# Reading a nanobody interface, side chain by side chain

The target was a plasmid stabilization protein from unclassified Xanthomonadales, possibly a single domain of it: MKIEFHPEAFQEYEATISFYEGRQAGLGTRFFATVEAALDSILESSDRWPFLEADVRRRLVRVFPYAVLYTVEPKAIVVVAIMHCHQAPGYWRSRVAS

The starting binder was a nanobody: QVQLQESGGGLVQAGGSLRLSCAASGRTLSDYNMGWFRQAPGKEREFVAAVIGNIGFPYNADSVKGRFTISRDNAKNTVSLQMNSLKPEDTAVYYCAADKYTPVRRDSYDYWGQGTQVTVSS

The predicted pose of the binder on its target:
Amino acid sequence: MKIEFHPEAFQEYEATISFYEGRQAGLGTRFFATVEAALDSILESSDRWPFLEADVRRRLVRVFPYAVLYTVEPKAIVVVAIMHCHQAPGYWRSRVAS
Amino acid sequence: QVQLQESGGGLVQAGGSLRLSCAASGRTLSDYNMGWFRQAPGKEREFVAAVIGNIGFPYNADSVKGRFTISRDNAKNTVSLQMNSLKPEDTAVYYCAADKYTPVRRDSYDYWGQGTQVTVSS
């Protein structure tokens, strides 16, 4: 089983890495490593984290105010968002099949 | 289609340096994750370093941090790995790889080179 990103989710990931690295050297690297650890835990046990709504699950990222929103597909974990915890609920809904 | 070709491998003494290069063809990869994996005999292929996404964020595995430097040249559509302070433990086949979205997981990378041998003698 592999990880796939919706294009807009990866854009969020890149932007957030850049944001943190601009705040402090090395902070983008720490954010990246922490998100990748969350993705590894999702691959290990994809049904461990709760549903946010419908078939979308949410895994909180350690230390940072972000969550990984994902769906489980037959051959992939699809990351729908790298979401800041204070963003408007459901802004990502257009990224999933109706 | 995307084709990746590594170069720059060889035999070097411990403490020495090598520079690996990976030329991409078939598509411009400026917004891909591009990087290097390595495989020693009897071991699984492991992540070494990558430039992540369009922003070109460099990330190194802990085992090579401070010794290896990855860089990307978008004009030449290449990624390079400068390897300094080489150790016998760095002996492996080094593979260039590219993927649109997944920066470190070997199972998710779409495109792979054929590999170049690096041998570090004591």

The site combined a target strand, Lys2 to Phe5, with helical surfaces carrying hydrophobic Phe10, Ile17, Phe32 and Leu39 and acidic Glu14, Glu36 and Asp40. The nanobody approached through its CDR2 and CDR3 loops, and its numbering here is sequential.

All structures and binding outcomes are computational predictions, and none was measured. Each candidate was compared with its parent, the best design up to that point. Substitutions always refer to the binder.

## The aromatic contacts and their neighbors

The first candidate was F57M+Y59F+Y101L. In CDR2, Phe57 lay against the target's Ile17, Glu21, Gly28 and Thr29, and Tyr59 against Thr29 and Phe32. In CDR3, Tyr101 covered the target's Phe5, Pro7 and Phe10. The candidate ranked far worse and had no reliable pose. Altering all these aromatic side chains together may have cost too much fitted surface.

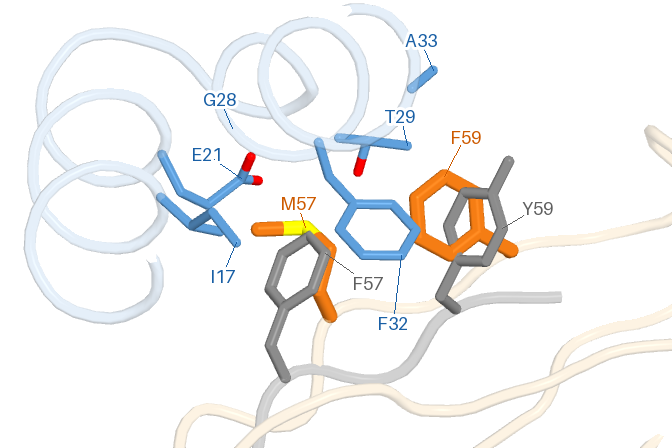
F57M and Y59F near target Ile17, Thr29 and Phe32, with old side chains gray, new ones orange and target residues blue. Dashes in these pictures mark polar contacts in a single prediction; the text goes by what most predictions agree on, which may be fewer bonds.

N54R+Y59L+K100F changed Tyr59 again, along with Asn54, which made a backbone hydrogen bond to target Glu14, and Lys100, which grazed Phe10. It ranked worse. Its placement was uncertain, leaving no clear culprit.

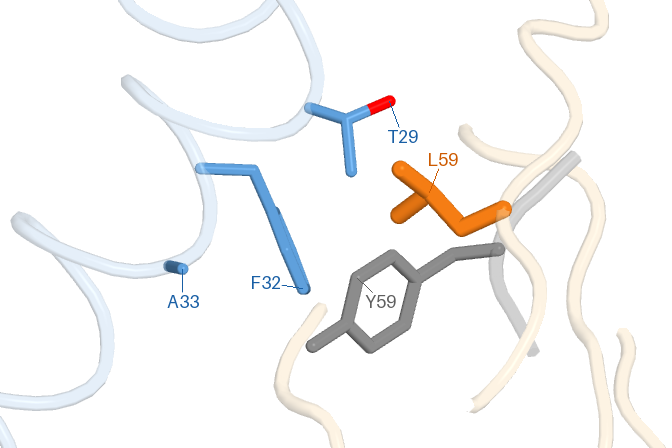
Y59L beside target Thr29, Phe32 and Ala33.

G53W+N54W+Y101R replaced Gly53, just within reach of the target's Phe10 and Glu14, as well as Asn54 and Tyr101. The ranking fell sharply, and no dependable pose emerged. The tryptophans may have crowded the helix, while arginine brought charge to a hydrophobic patch.

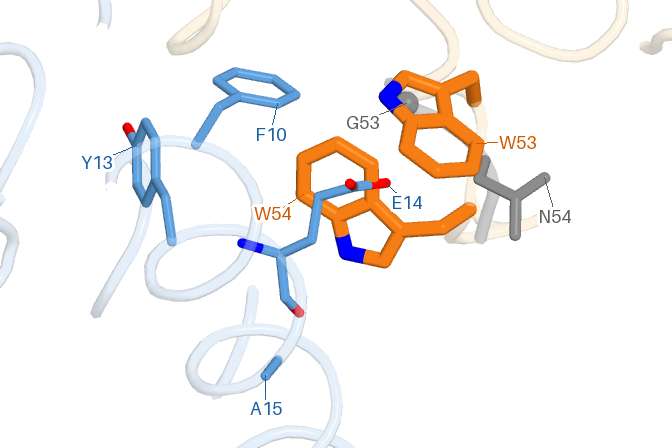
G53W and N54W laid onto the parent's pose, near target Phe10, Tyr13 and Glu14.

Y101V alone took the ring away from the target's Phe5, Pro7 and Phe10. This candidate ranked better and became the parent. Val101 made no lasting contact, but Thr102 now met Phe5, and Pro103 moved from Phe32 to Leu39 and Asp40. Thr102 lost its hydrogen bond to Ile3, and Arg105 also left Ile3. The smaller residue may have let CDR3 settle differently.

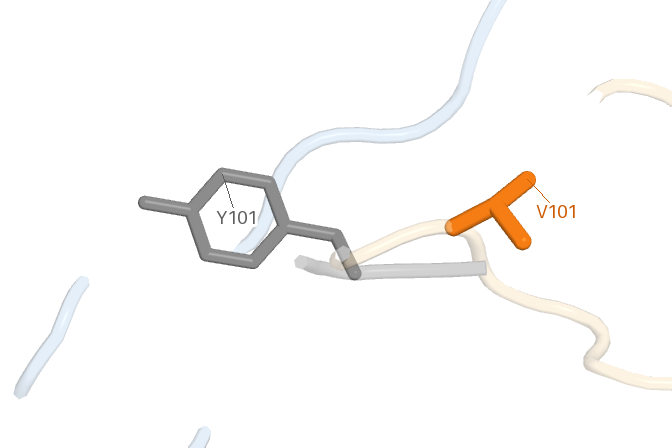
Y101V, with the old binder laid onto the new pose and no target residue close enough to draw.

## The hydrophobic face and its acidic rim

T102S+P103S+R106P altered Thr102, against target Phe5; Pro103, against Leu39, Asp40 and Leu43; and Arg106, which paired with Asp40 and touched Leu43. It ranked worse. The serines only brushed the target, Pro106 made no persistent contact, and binder Ile55 lost Ile17. Reduced packing and the missing salt bridge probably both contributed.

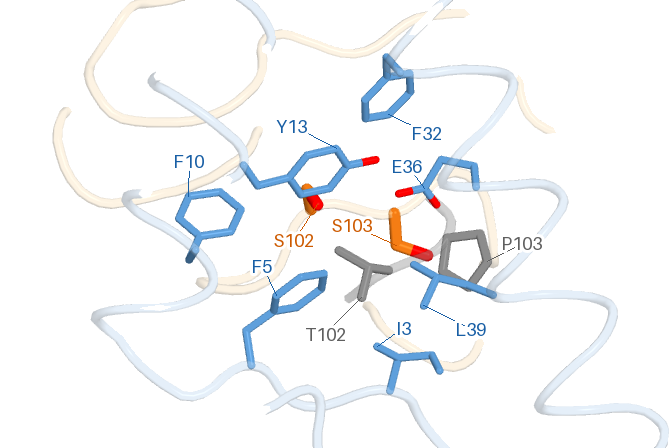
T102S and P103S with target Phe5, Phe10, Glu36 and Leu39.

I52L moved a branch in the side chain touching target Phe32. On the Val101 parent, it ranked far worse. Leu52 kept Phe32 and added Phe10, so the contacts did not explain the drop.

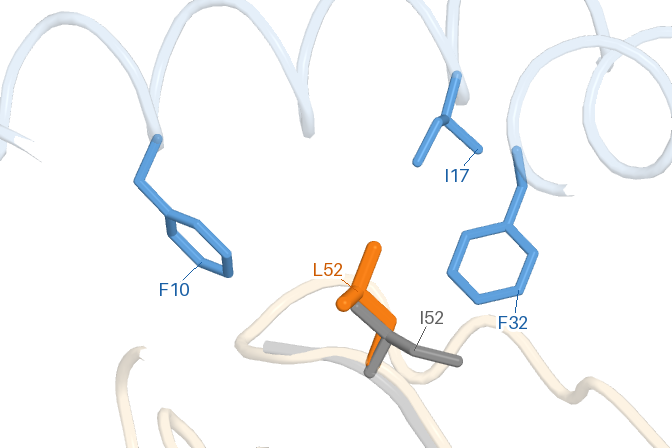
I52L among target Phe10, Ile17 and Phe32.

F57G removed the ring that spanned the target's Ile17, Glu21, Gly28, Thr29 and Phe32. The result ranked far worse, with no well-defined pose. This isolated change suggested that the broad phenyl group anchored CDR2.

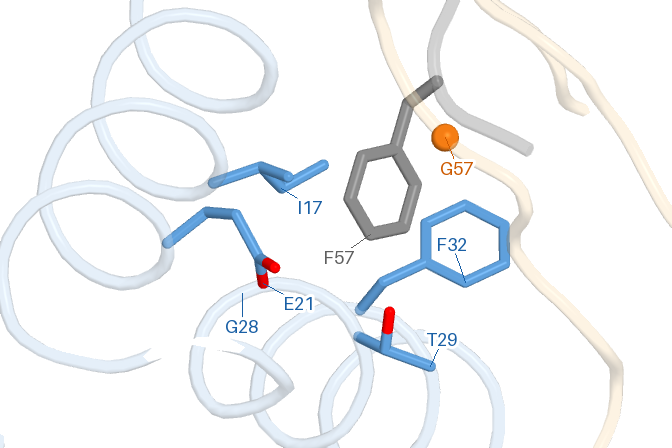
F57G facing target Ile17, Glu21, Gly28, Thr29 and Phe32.

I52D+V104D+R105E introduced acids. Ile52 and Val104 had touched target Phe32, Val104 had a backbone hydrogen bond to Glu36, and Arg105 formed salt bridges with Glu36 and Asp40. The candidate ranked far below its parent and could not be placed reliably. Burying charge and facing acid with acid were both plausible penalties.

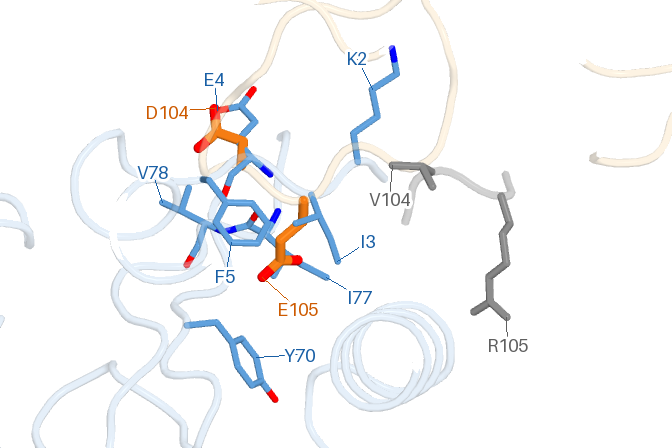
V104D and R105E laid onto the parent's pose, with target Lys2, Ile3, Glu4 and Phe5.

## CDR3 along the target strand

I52L+V101Y+D107P revisited Ile52, against target Phe32, and changed Val101 and Asp107, neither in regular contact. It ranked better, and all three were carried forward. Leu52 reached Phe10, Ile17 and Phe32. The restored Tyr101 covered Phe5, Pro7 and Phe10 and added a main-chain hydrogen bond with Phe5. Pro103 gained Ile3 and Phe5 while leaving Asp40 and Leu43.

Pro107 stayed off the target but may have stiffened the loop. Since Leu52 and Tyr101 had each been less favorable earlier, their value apparently depended on context.

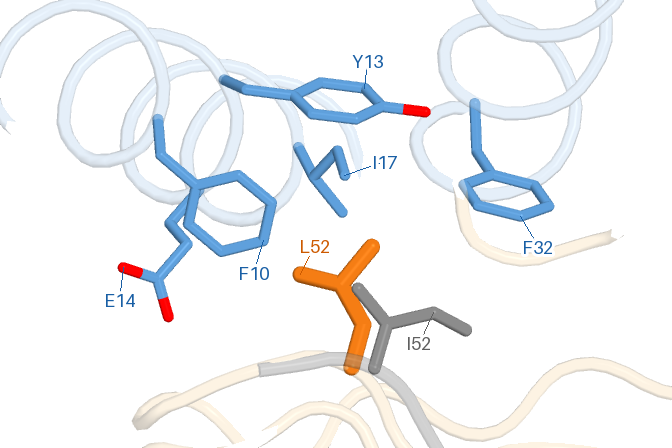
I52L with target Phe10, Ile17 and Phe32.

Y101A+P103G+D110V removed Tyr101's ring, Pro103's contacts with target Ile3, Phe5 and Leu39, and Asp110's salt bridge to Lys2. It ranked far worse, without a trustworthy pose. Less hydrophobic surface and a looser loop were likely costs.

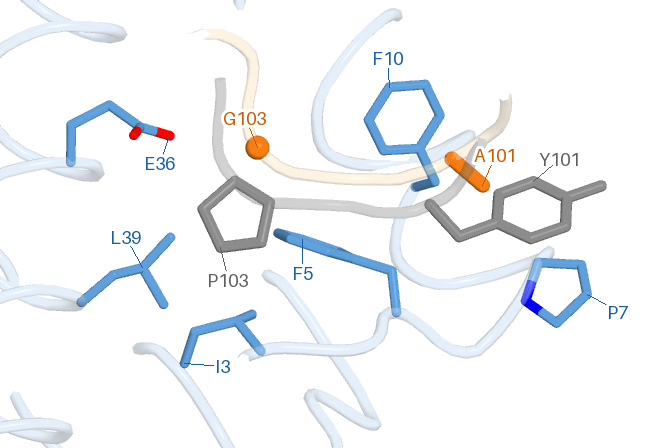
Y101A and P103G near target Ile3, Phe5, Phe10 and Leu39.

Y59N+Y101G+P103R changed the same two residues beside the target strand, plus Tyr59, which rested on Thr29 and Phe32. A much worse ranking followed, and the pose was unresolved. Arginine probably fitted Pro103's hydrophobic niche poorly, though the lost rings could also account for it.

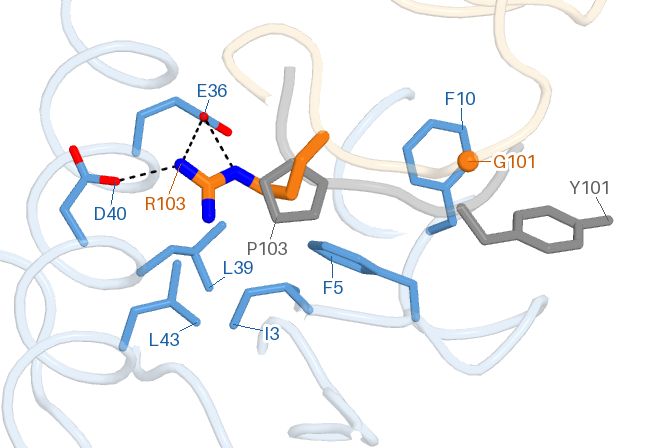
Y101G and P103R with target Phe5, Phe10, Glu36 and Leu39.

## Across both loops

F57V+P103I+R106H replaced Phe57 on the target helices, Pro103 by the strand and Arg106, the partner of Asp40. This ranked far worse. Val57 retained only Ile17, Ile103 met Glu36 and Leu39 but left the strand, and His106 kept Leu43 without the salt bridge. Arg105 gained a bridge to Glu36, which apparently could not compensate.

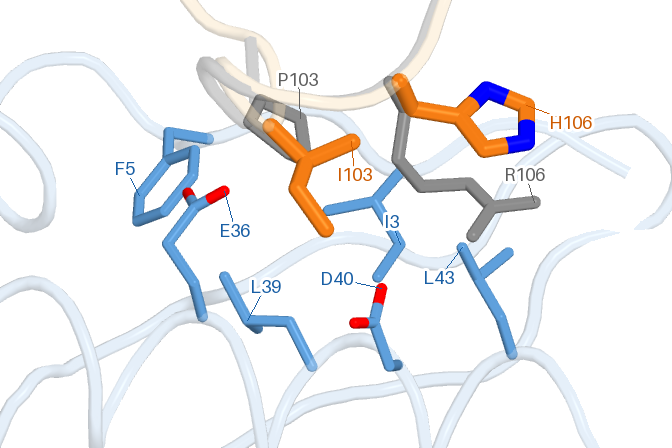
P103I and R106H near target Glu36, Leu39, Asp40 and Leu43.

N33T+F57L+S108D changed Phe57 together with CDR1's Asn33, which skimmed target Phe10, and Ser108, which touched Lys2 and made a backbone hydrogen bond to it. The candidate ranked worse. Thr33 remained marginal, Asp108 kept the contact without the bond, and Leu57 only grazed the helices. Leu52 lost Phe10 and Ile55 its bond to Glu14, suggesting a looser CDR2.

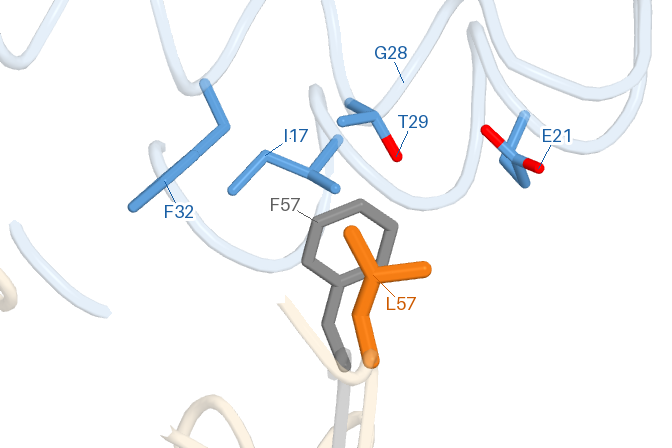
F57L opposite target Ile17, Glu21, Gly28 and Thr29.

N33H+F57P+P103I again altered Asn33 near target Phe10, Phe57 over Ile17 and Phe32, and Pro103 against Ile3, Phe5 and Leu39. It ranked much worse and gave no credible pose. Losing the phenyl group may have been enough.

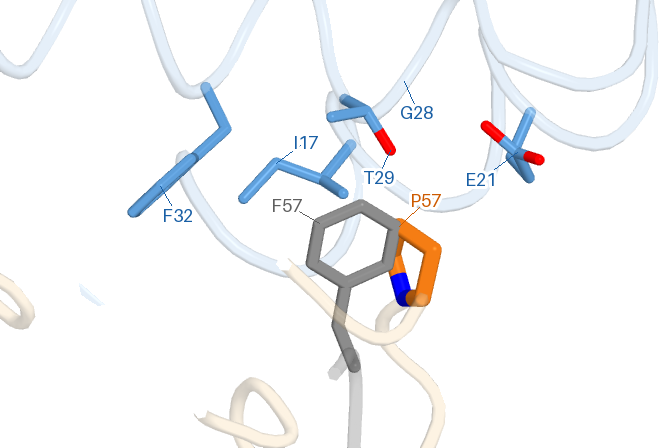
F57P by target Ile17, Thr29 and Phe32.

I55M+Y101W+V104I substituted Ile55, against target Glu14 and Ile17; Tyr101, along Phe5; and Val104, against Phe32. The ranking was far worse. The pose shifted, with Trp101 contacting Phe10, Tyr13, Ile17 and Phe32 and hydrogen-bonding to Glu14. Met55 kept only Ile17, Ile104 hovered near the strand, and Asn54 lost its bond to Glu14. The larger ring found new partners, but perhaps displaced its neighbors.

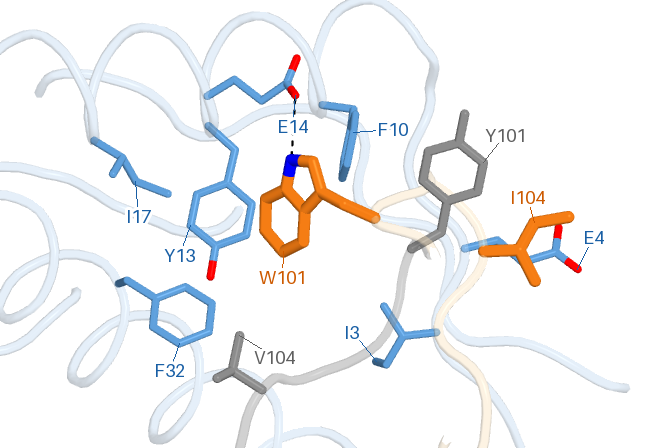
Y101W and V104I, with the old binder laid onto the new pose, near target Ile3, Phe10, Glu14 and Phe32.

## CDR2 and the surrounding positions

Y59P replaced the ring resting on target Thr29 and Phe32. It ranked far worse, and its position on the target was uncertain. Proline both removes aromatic surface and restricts the backbone, and either could have mattered.

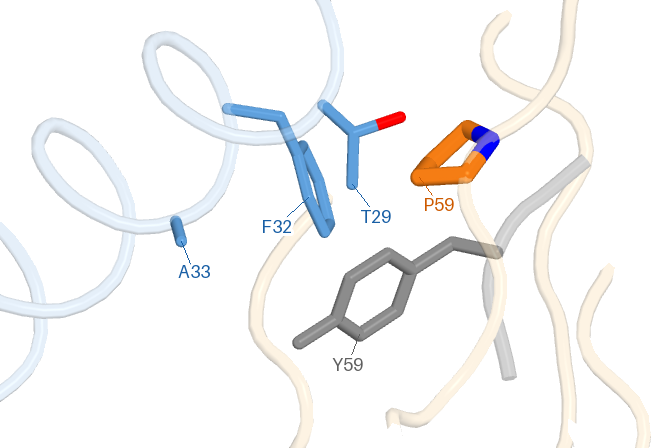
Y59P beside target Thr29, Phe32 and Ala33.

L29I+P58T+K100Q changed Leu29 in CDR1, Pro58 in CDR2 and Lys100 in CDR3, none of which consistently touched the target. The candidate ranked better and became the parent. Of the new residues, only Gln100 even brushed the target, at Phe10. Binder Asn33 now rested on Phe10, and Asn54 lay against Glu14 with a new hydrogen bond. Leu52 lost Phe32, and the backbone bonds from Asn54 and Ile55 to Glu14 disappeared. The benefit was probably indirect and could not be assigned to one substitution.

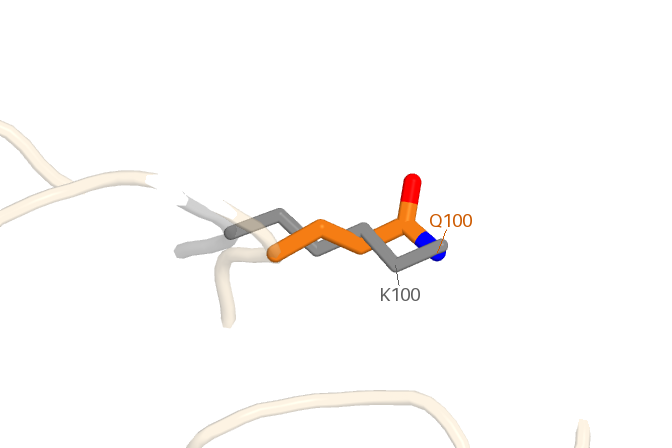
K100Q, with no target residue close enough to draw.

F57N put a small amide where the ring met target Ile17, Thr29 and Phe32. It ranked far worse, with no convincing pose. As with glycine, the likely problem was lost hydrophobic coverage.

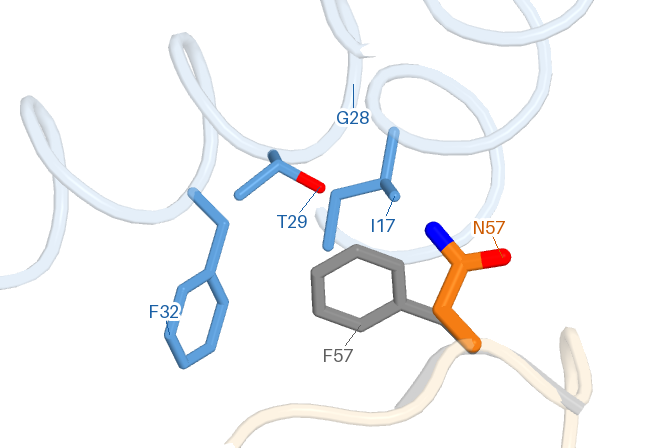
F57N laid onto the parent's pose, near target Ile17, Thr29 and Phe32.

I55Q+Q100V+Y101L changed Ile55, against target Glu14 and Ile17; Gln100, at the edge of Phe10; and Tyr101, over Phe5, Pro7 and Phe10. It ranked well below the parent and lacked a reliable pose. Weakened packing in both loops was a plausible cause.

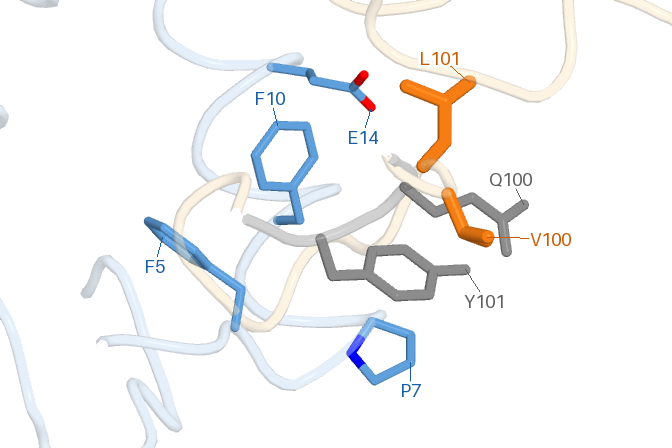
Q100V and Y101L laid onto the parent's pose, with target Phe5, Pro7, Phe10 and Glu14.

## What this target wants

The best design carried L29I+I52L+P58T+K100Q+D107P. It ranked far better than the start, and its interface was predicted with confidence: QVQLQESGGGLVQAGGSLRLSCAASGRTISDYNMGWFRQAPGKEREFVAAVLGNIGFTYNADSVKGRFTISRDNAKNTVSLQMNSLKPEDTAVYYCAADQYTPVRRPSYDYWGQGTQVTVSS

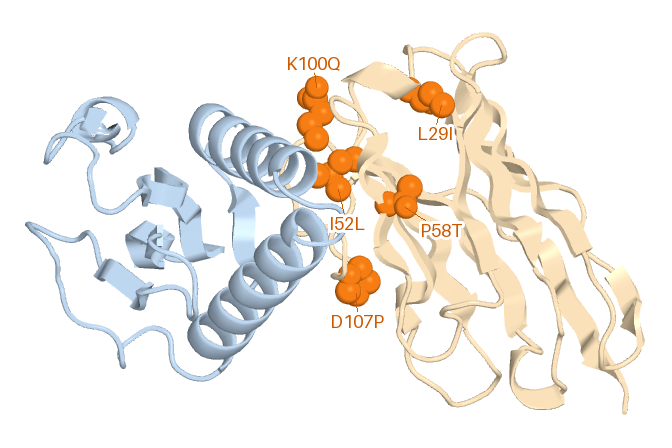
The final complex, with the target pale blue, the binder pale orange and side chains that differ from the start as orange spheres.

In CDR2, the predictions favored Phe57 over the target's Ile17, Thr29 and Phe32, with Tyr59 alongside. Every candidate replacing either ranked lower, and single substitutions supported both. Hydrophobic Leu52 and Ile55 met Phe10 and Ile17 respectively, while polar Asn54 bonded to Glu14.

In CDR3, the favored arrangement placed compact, nonpolar Pro103 against the target's Ile3, Phe5 and Leu39, and Val104 against Phe32. Positively charged Arg105 and Arg106 complemented the acidic rim at Glu36 and Asp40, although evidence for these four came only from combined changes. Tyr101 covered Phe5, Pro7 and Phe10, but valine had done better in the starting context.

The predictions argued against shrinking the CDR2 rings, putting charge on the hydrophobic face or pointing acids at the acidic rim. They also favored exploring positions just outside the interface and retesting substitutions in new combinations, since extra contacts alone did not ensure a better rank.